How can an antibody grip a surface where small hydrophobic patches lie among charged side chains and exposed backbone? Covering the patches is favorable, but any polar group buried along the way needs a partner to replace the water it loses. This site on an Asp23/Gls24 family envelope stress response protein from Pseudonocardiaceae posed that problem across helices, loops and strands.

The target sequence was: MTTVAELAHRIAHAVSADPAVARLDAGSLGLVATYVPGGKVAGVRVASPTGPVVLGVVLYLDRPLPEVTARLRELVRSVAGDMAVNVEVAGVVSTVDDAGELPPR

The starting antibody Fv was: VH: QVQLVQSGAEVKKPGASVKVSCKASGYIFTDFYMNWVRQAPRQGLEWMGMINPDDGDTRYAQKFKDRVTMTRDTSTSTVYMELSSLRSEDTAVYYCAGGKVVEDGPHMFYWGQGTLVTVSS VL: DIVMTQTPLSLSVTPGQPASISCRSSESLDSPGIPPQLYWYLHKPGQPPQLLIYLLSIRFSGVPDRFSGSGSGTDFTLKISRVEAEDVGVYYCMQSLQYPPTFGGGTKVEIK

A model of the two together, with the target as the first chain:
């Protein structure tokens, strides 16, 4: 039996490993998240063990965004099961160095 | 388009050192780790280590840690791998490979063309 | 270090026929809540290695859907549903669960 917390971590790991993904992002209102024991998984909202799933991502601009978002939906389904997946692109990062978007901490 | 372009083939004598370069383009150089992997004749692939180009932090395979040094130059988007105290068994093609580290494990997506290093007396 | 063992060492395949490559790890690659950190690379003659499959079953960008990866625990398989001439080369599995990441010994695929 896979829990919402396990799904959220699994999805976050797989999505973060994709070379097109600069980072997971919770959205401007912080709503794309799953609360788990000990914290939250930002950028992945899992409503139930059968979905739906919302991803929030910042993507590199090295190929057409529709191709990347389609691949990310397939990725989520490959690790979490057949379910509805919505990808919210919170931002993009140029392949030319623009460090101004990456490091406020 | 991502490209990793390595320096040319080298011939060295035992006991010498070799420094191989890998110039990256088509992505944000400091966002991805650079790995080095080698392949000796009729052998498999062997990971040597990696460098984070952002801060220069390195991690080396135990087998090589006393002989390998990886450095980078962010102004030229270039990583260097230097292997010292060369032996004949260091004859191999050396590849740079760019990728991410997720859950403390490297993922290698983009590979250079390889650099043949021949060590012979 | 985790030892990765591939079988067979070579395959000779009629074009259009399926191929299957096995990879076995010396330790389980299972981790709770995440896919096995298992990868497949293809090394074609005269080219650098290229990533085919990452995290067990995920095809890298541009990889045809005739390639699929599966497995769990210590046993993993790459399948090519219909081998084409461009698929010739040496296939390697790799684990990235523990440092150092380690590769299998390779499986050479040829067309007969």
């Amino acid at each position: 039996m896979t829990t919402v917390a396990e799904l959220a971590h699994r999805i976050a790991h797989a999505v973060s490993a994709d070379p097109a993904v600069a980072r997971l992002d919770a959205g401007s209102l912080g709503l794309v998240a799953t609360y788990v024991p000990g914290g939250k998984v930002a950028g992945v909202r899992v409503a139930s063990p059968t979905g739906p799933v919302v991803l929030g991502v910042v993507l590199y601009l090295d190929r057409p965004l529709p191709e990347v978002t389609a691949r990310l939906r397939e990725l989520v389904r490959s690790v979490a099961g057949d379910m509805a997946v919505n990808v919210e692109v919170a931002g993009v990062v140029s392949t030319v160095d623009d460090a101004g978007e990456l490091p406020p901490r | 388009q991502v490209q990793l372009v390595q320096s040319g083939a080298e011939v060295k004598k035992p006991g010498a050192s070799v420094k191989v370069s890998c110039k990256a383009s088509g992505y944000i150089f400091t966002d991805f780790y650079m790995n080095w992997v080698r392949q000796a004749p009729r052998q498999g692939l062997e990971w040597m280590g990696m460098i984070n180009p952002d801060d220069g932090d390195t991690r080396y395979a135990q087998k090589f840690k006393d002989r390998v040094t990886m450095t980078r130059d962010t102004s030229t988007s270039t990583v260097y791998m230097e292997l010292s105290s060369l032996r004949s068994e260091d004859t191999a093609v050396y590849y740079c490979a760019g990728g991410k580290v997720v859950e403390d494990g490297p993922h290698m997506f983009y590979w250079g063309q390889g650099t043949l290093v021949t060590v012979s007396s | 270090d985790i030892v990765m063992t591939q079988t067979p060492l070579s395959l000779s395949v009629t074009p259009g026929q399926p191929a299957s490559i096995s990879c076995r790890s010396s330790e389980s690659l299972d981790s709770p809540g995440i896919p096995p950190q298992l990868y497949w690379y293809l090394h074609k003659p005269g080219q650098p290695p290229q990533l085919l499959i990452y995290l067990l079953s995920i095809r890298f960008s541009g990889v045809p859907d005739r390639f699929s990866g599966s497995g769990s625990g210590t046993d993993f398989t790459l399948k090519i549903s219909r081998v084409e001439a461009e698929d010739v080369g040496v296939y390697y599995c790799m684990q990235s669960l523990q440092y150092p990441p380690t590769f299998g010994g390779g499986t050479k695929v040829e067309i007969k």

Structures and outcomes alike came from computer predictions, and nothing was measured in a laboratory. Binder residues are marked HC for the heavy chain or LC for the light chain, and numbering runs sequentially along each chain.

Round 1 evaluated HC I28T + LC I34R, and this binder was predicted to bind far more weakly than the start. Originally, HC Ile28 lay against target Tyr60 and Thr95, and LC Ile34 against target His13. The variant could not be placed reliably. Both changes traded a hydrophobic side chain for a polar one, so either could have been responsible, and neither was kept.

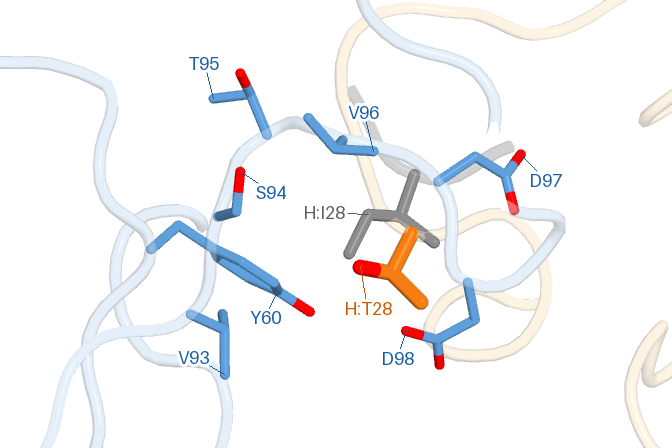
HC I28T near target Tyr60 and Thr95, with the old side chain gray, the new one orange and target residues blue. Throughout, dashed lines are the polar contacts of just the one model drawn; the description keeps to bonds found in a majority of the models.

With LC P35W in round 2, binding was likely to be better. The proline in CDR-L1 had touched only target Arg10. Tryptophan kept that contact, reached target Val79 and formed a hydrogen bond from its backbone to target His13, to which LC Gln37 now also bonded. These gains apparently outweighed the contacts lost between LC Tyr54 and target Ala17 and between LC Phe60 and target Pro19. This became the best design so far.

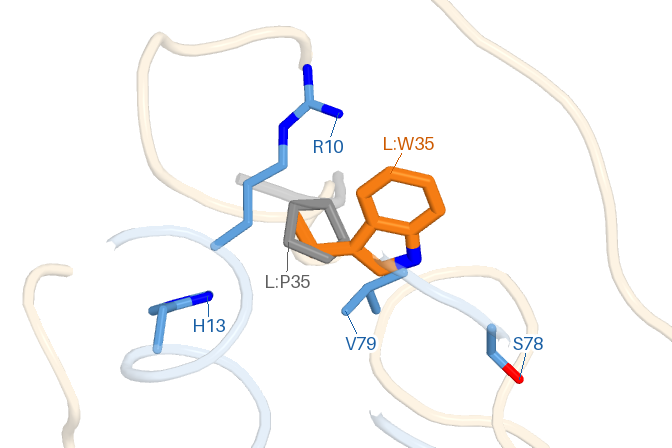
LC P35W with target Arg10, His13, Ser78 and Val79.

Following HC I28T + HC E103L in round 3, predicted affinity fell sharply relative to the best design so far. HC Thr28 only grazed target Tyr60 and Ser94, whereas isoleucine had rested firmly on the tyrosine. HC Leu103 met target His13 as the glutamate had, and the binder shifted on the target. Looser packing at the tyrosine was a plausible cause, though the two changes could not be separated. Both were dropped.

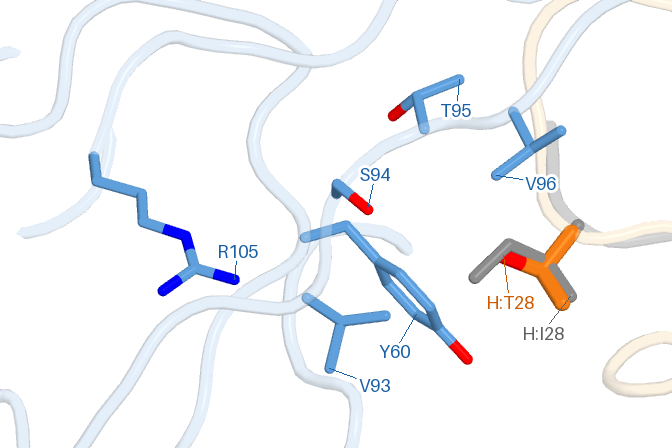
HC I28T with target Tyr60, Ser94 and Thr95.

Round 4 made one change, HC F32I, and the computed outcome for binding was a decline. This CDR-H1 phenylalanine had leaned on target Tyr60, while isoleucine found no lasting contact. The shorter, branched side chain probably could not span the distance that the ring did, and phenylalanine stayed.

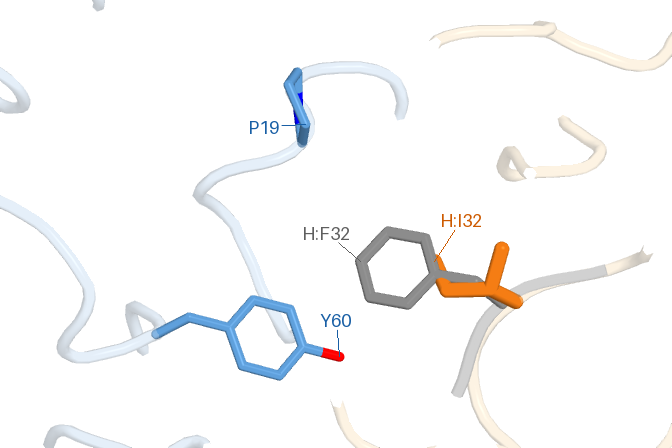
HC F32I with target Pro19 and Tyr60.

Round 5 tested HC F109L + LC F60M, giving a binder expected to bind much more weakly than the best design so far. HC Phe109 in CDR-H3 had sat against target Pro19, which LC Phe60 in CDR-L2 only brushed. No dependable arrangement emerged for the variant. Aromatic faces pair well with proline rings, so removing them may have cost a useful fit, and the pair was discarded.

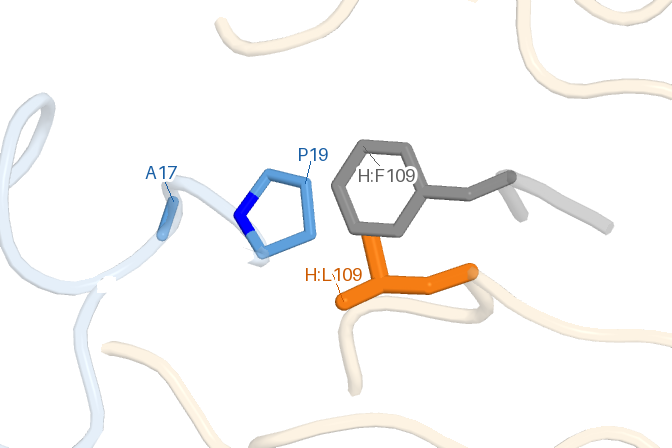
HC F109L with target Ala17 and Pro19.

With HC H107I in round 6, binding was likely to be comparable. In CDR-H3, isoleucine turned a glancing contact with target Ala17 into a closer one. LC Tyr54 also settled against that alanine but lost its hydrogen bond to target Asp18. Gain and loss may have cancelled, and the histidine was retained.

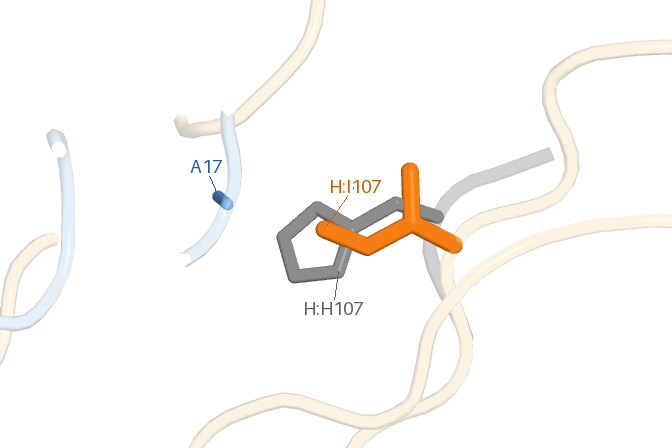
HC H107I beside target Ala17.

After LC I34E in round 7, modelled affinity decreased greatly. The CDR-L1 isoleucine had pressed against target His13, and with glutamate the binder had no trustworthy placement. Burying a charge there was probably costly, a reading also consistent with the arginine tried in round 1. Isoleucine remained.

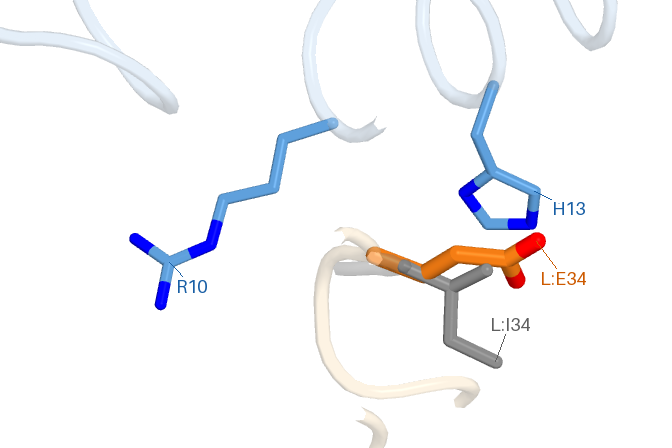
LC I34E, laid onto the earlier design's pose, with target Arg10 and His13.

Round 8 brought two changes to CDR-L2, LC L55K + LC S57N, and the predicted result was a steep decline in binding. LC Leu55 had covered target Ala14, while LC Ser57 skimmed target Ser78. The variant's position was too uncertain to assign contacts. A charged lysine seemed a poor partner for alanine's methyl group, but it was never tried alone. Neither change went forward.

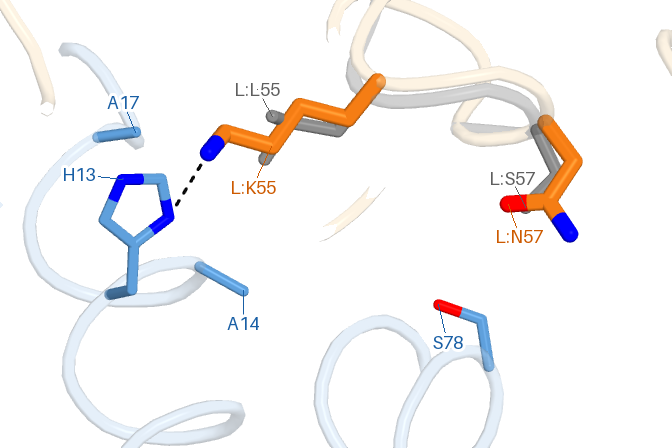
LC L55K + LC S57N with target His13, Ala14, Ala17 and Ser78.

Round 9 evaluated HC K100H, which was computed to bind far more weakly than the best design so far. From CDR-H3, the lysine had formed hydrogen bonds to the backbone of target Ser16, Asp18 and Val21, where a helix gave way to a loop. Carbonyl oxygens exposed at a helix end suit an ammonium group on a long, flexible arm. Histidine, shorter and mostly neutral, presumably could not fill that role. It yielded no convincing complex and was set aside.

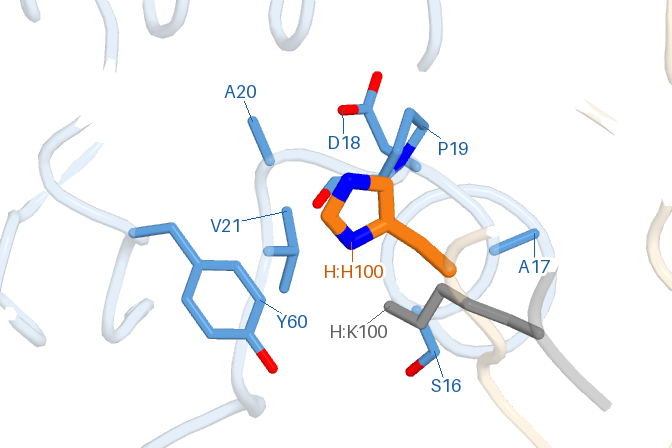
HC K100H, superimposed on the earlier design's pose, with target Ser16, Asp18 and Val21.

With LC G33F in round 10, binding was expected to be better. The CDR-L1 glycine had made a backbone-to-backbone hydrogen bond with target Arg10. Phenylalanine instead lay along target Glu6 and His9, while the backbones of LC Ser31 and LC Pro32 took up bonding to the arginine. LC Trp35 lost its backbone bond to target His13, but covering more of the helix seemingly repaid that. The change joined LC P35W in the best design so far.

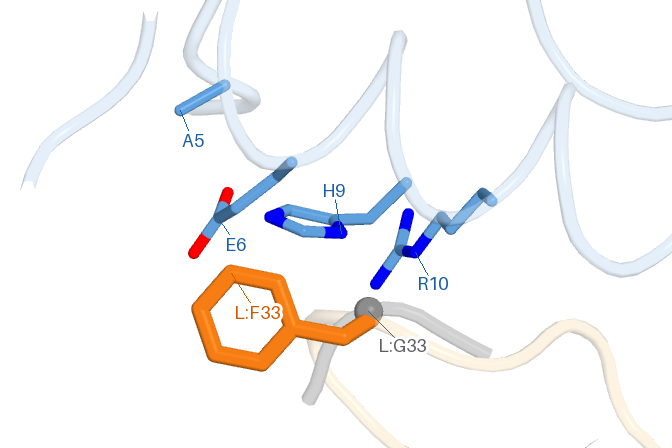
LC G33F with target Ala5, Glu6, His9 and Arg10.

Predicted affinity was maintained following LC F33L in round 11. Leucine covered target Glu6 and His9 just as phenylalanine had, suggesting that hydrophobic bulk mattered more here than aromaticity. With no clear gain, phenylalanine was kept.

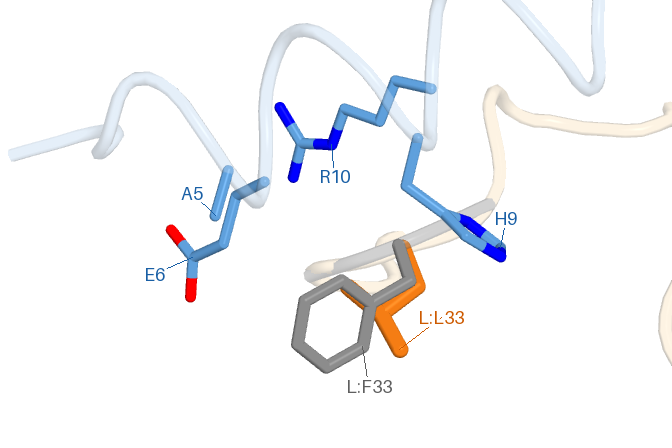
LC F33L with target Glu6 and His9.

Round 12 introduced LC S31D + LC W35V, and the modelled outcome for binding was an improvement. LC Asp31 preserved the serine's backbone bond to target Arg10. The tryptophan had by now rested only on target Val79, whereas valine touched both Val79 and Arg10 and regained the backbone bond to target His13. Nearby, LC Leu55 reached that histidine, although LC Tyr54 lost its bond to target Asp18. A compact side chain may have let the loop sit more snugly. Both changes entered the best design so far.

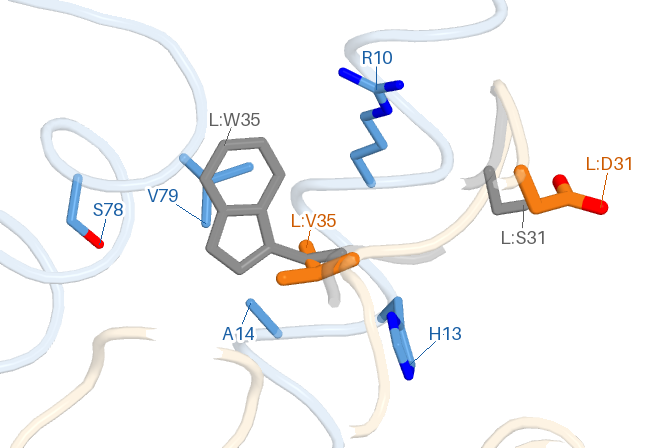
LC S31D + LC W35V with target Arg10, His13 and Val79.

Round 13 tested HC E103L + LC V35Q, and this binder was predicted to bind more weakly than the best design so far. HC Leu103 still met target His13. LC Gln35 kept the contact with target Val79 and the backbone bond to His13, and exchanged packing on target Arg10 for a hydrogen bond. Elsewhere, HC Tyr110 reached target Pro19, and LC Phe33 and LC Tyr54 bonded to target Arg10 and Asp18, respectively. These contacts did not explain the decline, and the pair was dropped.

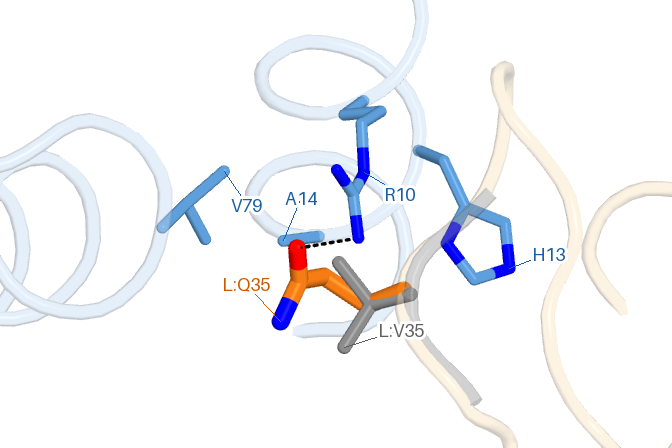
LC V35Q with target Arg10, His13, Ala14 and Val79.

With HC F109Y in round 14, binding was likely to be far poorer. Phenylalanine had rested on target Pro19, and adding just a hydroxyl left the binder without a reliable position. The site may have offered that group neither room nor a partner. The result agreed with round 5 in suggesting a close fit around the plain ring, which was retained.

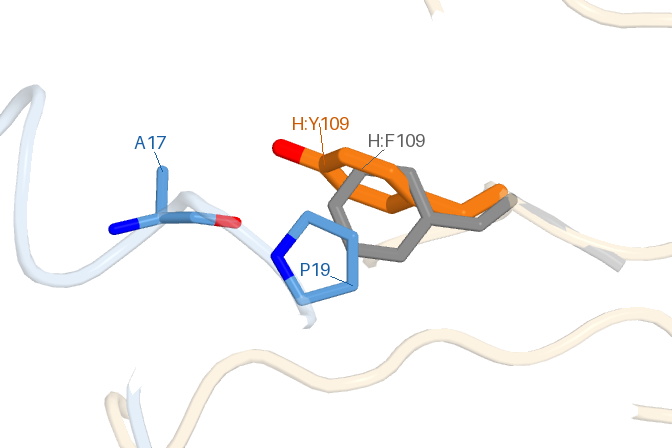
HC F109Y, laid onto the earlier design's pose, with target Ala17 and Pro19.

Computed affinity held about level after LC D31S in round 15. Aspartate had bonded through its backbone to target Arg10, while serine made only faint contact. Since undoing this half of round 12 mattered so little, LC W35V probably supplied most of that gain. Aspartate stayed in place.

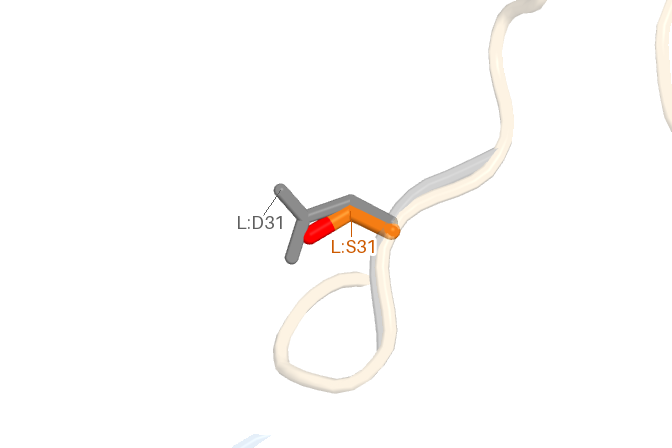
LC D31S, with no target residue close enough to be drawn.

Round 16 made the change HC G26L, and the predicted outcome was a decline in binding. Neither residue at this CDR-H1 position held a steady contact with the target, but HC Phe32 lost its contact with target Tyr60. Glycine allows backbone angles that leucine disfavors, so the change may have reshaped the loop. It was not adopted.

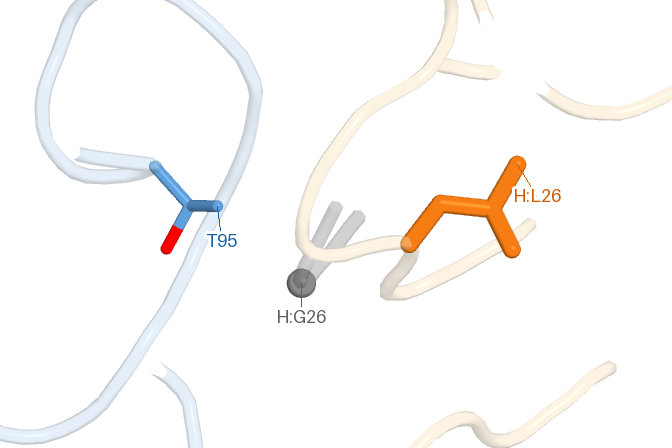
HC G26L with target Thr95.

The best design overall came from round 12 and carried LC S31D + LC G33F + LC P35V. It was predicted to bind far better than the start, with a confidently modelled interface.

Its sequence was: VH: QVQLVQSGAEVKKPGASVKVSCKASGYIFTDFYMNWVRQAPRQGLEWMGMINPDDGDTRYAQKFKDRVTMTRDTSTSTVYMELSSLRSEDTAVYYCAGGKVVEDGPHMFYWGQGTLVTVSS VL: DIVMTQTPLSLSVTPGQPASISCRSSESLDDPFIVPQLYWYLHKPGQPPQLLIYLLSIRFSGVPDRFSGSGSGTDFTLKISRVEAEDVGVYYCMQSLQYPPTFGGGTKVEIK

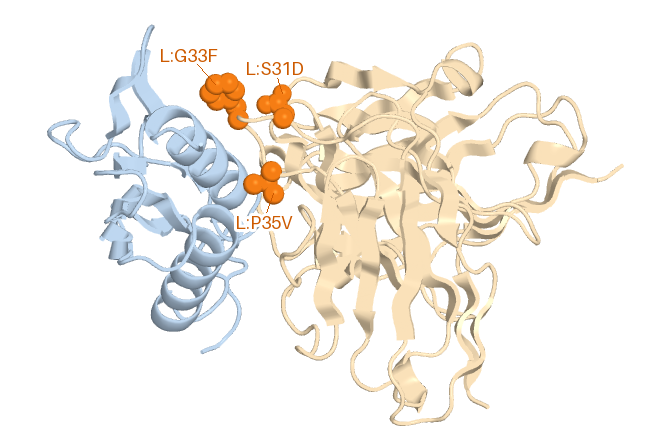
The whole final complex, with the target pale blue, the binder pale orange and side chains that differ from the start as orange spheres.

The predictions favored a binder whose CDR-L1 followed the target helix from Glu6 to His13: a sizable hydrophobic residue such as phenylalanine or leucine at LC 33, isoleucine at LC 34 and compact valine at LC 35, with backbone hydrogen bonds to target Arg10 and His13. LC 31 accepted serine or aspartate, while LC Leu55 and LC Ile58 covered target Ala14 and Leu75. In the heavy chain, they favored lysine at HC 100 for the backbone at the helix end, phenylalanine at HC 109 for target Pro19, and phenylalanine at HC 32 for target Tyr60, alongside HC Ile28 and HC Asp31. They argued against a charge at LC 34, histidine at HC 100, a hydroxyl on the HC 109 ring, isoleucine at HC 32 and leucine in place of HC Gly26. On the less certain evidence of paired changes, they also disfavored polar replacements at HC 28 and LC 55.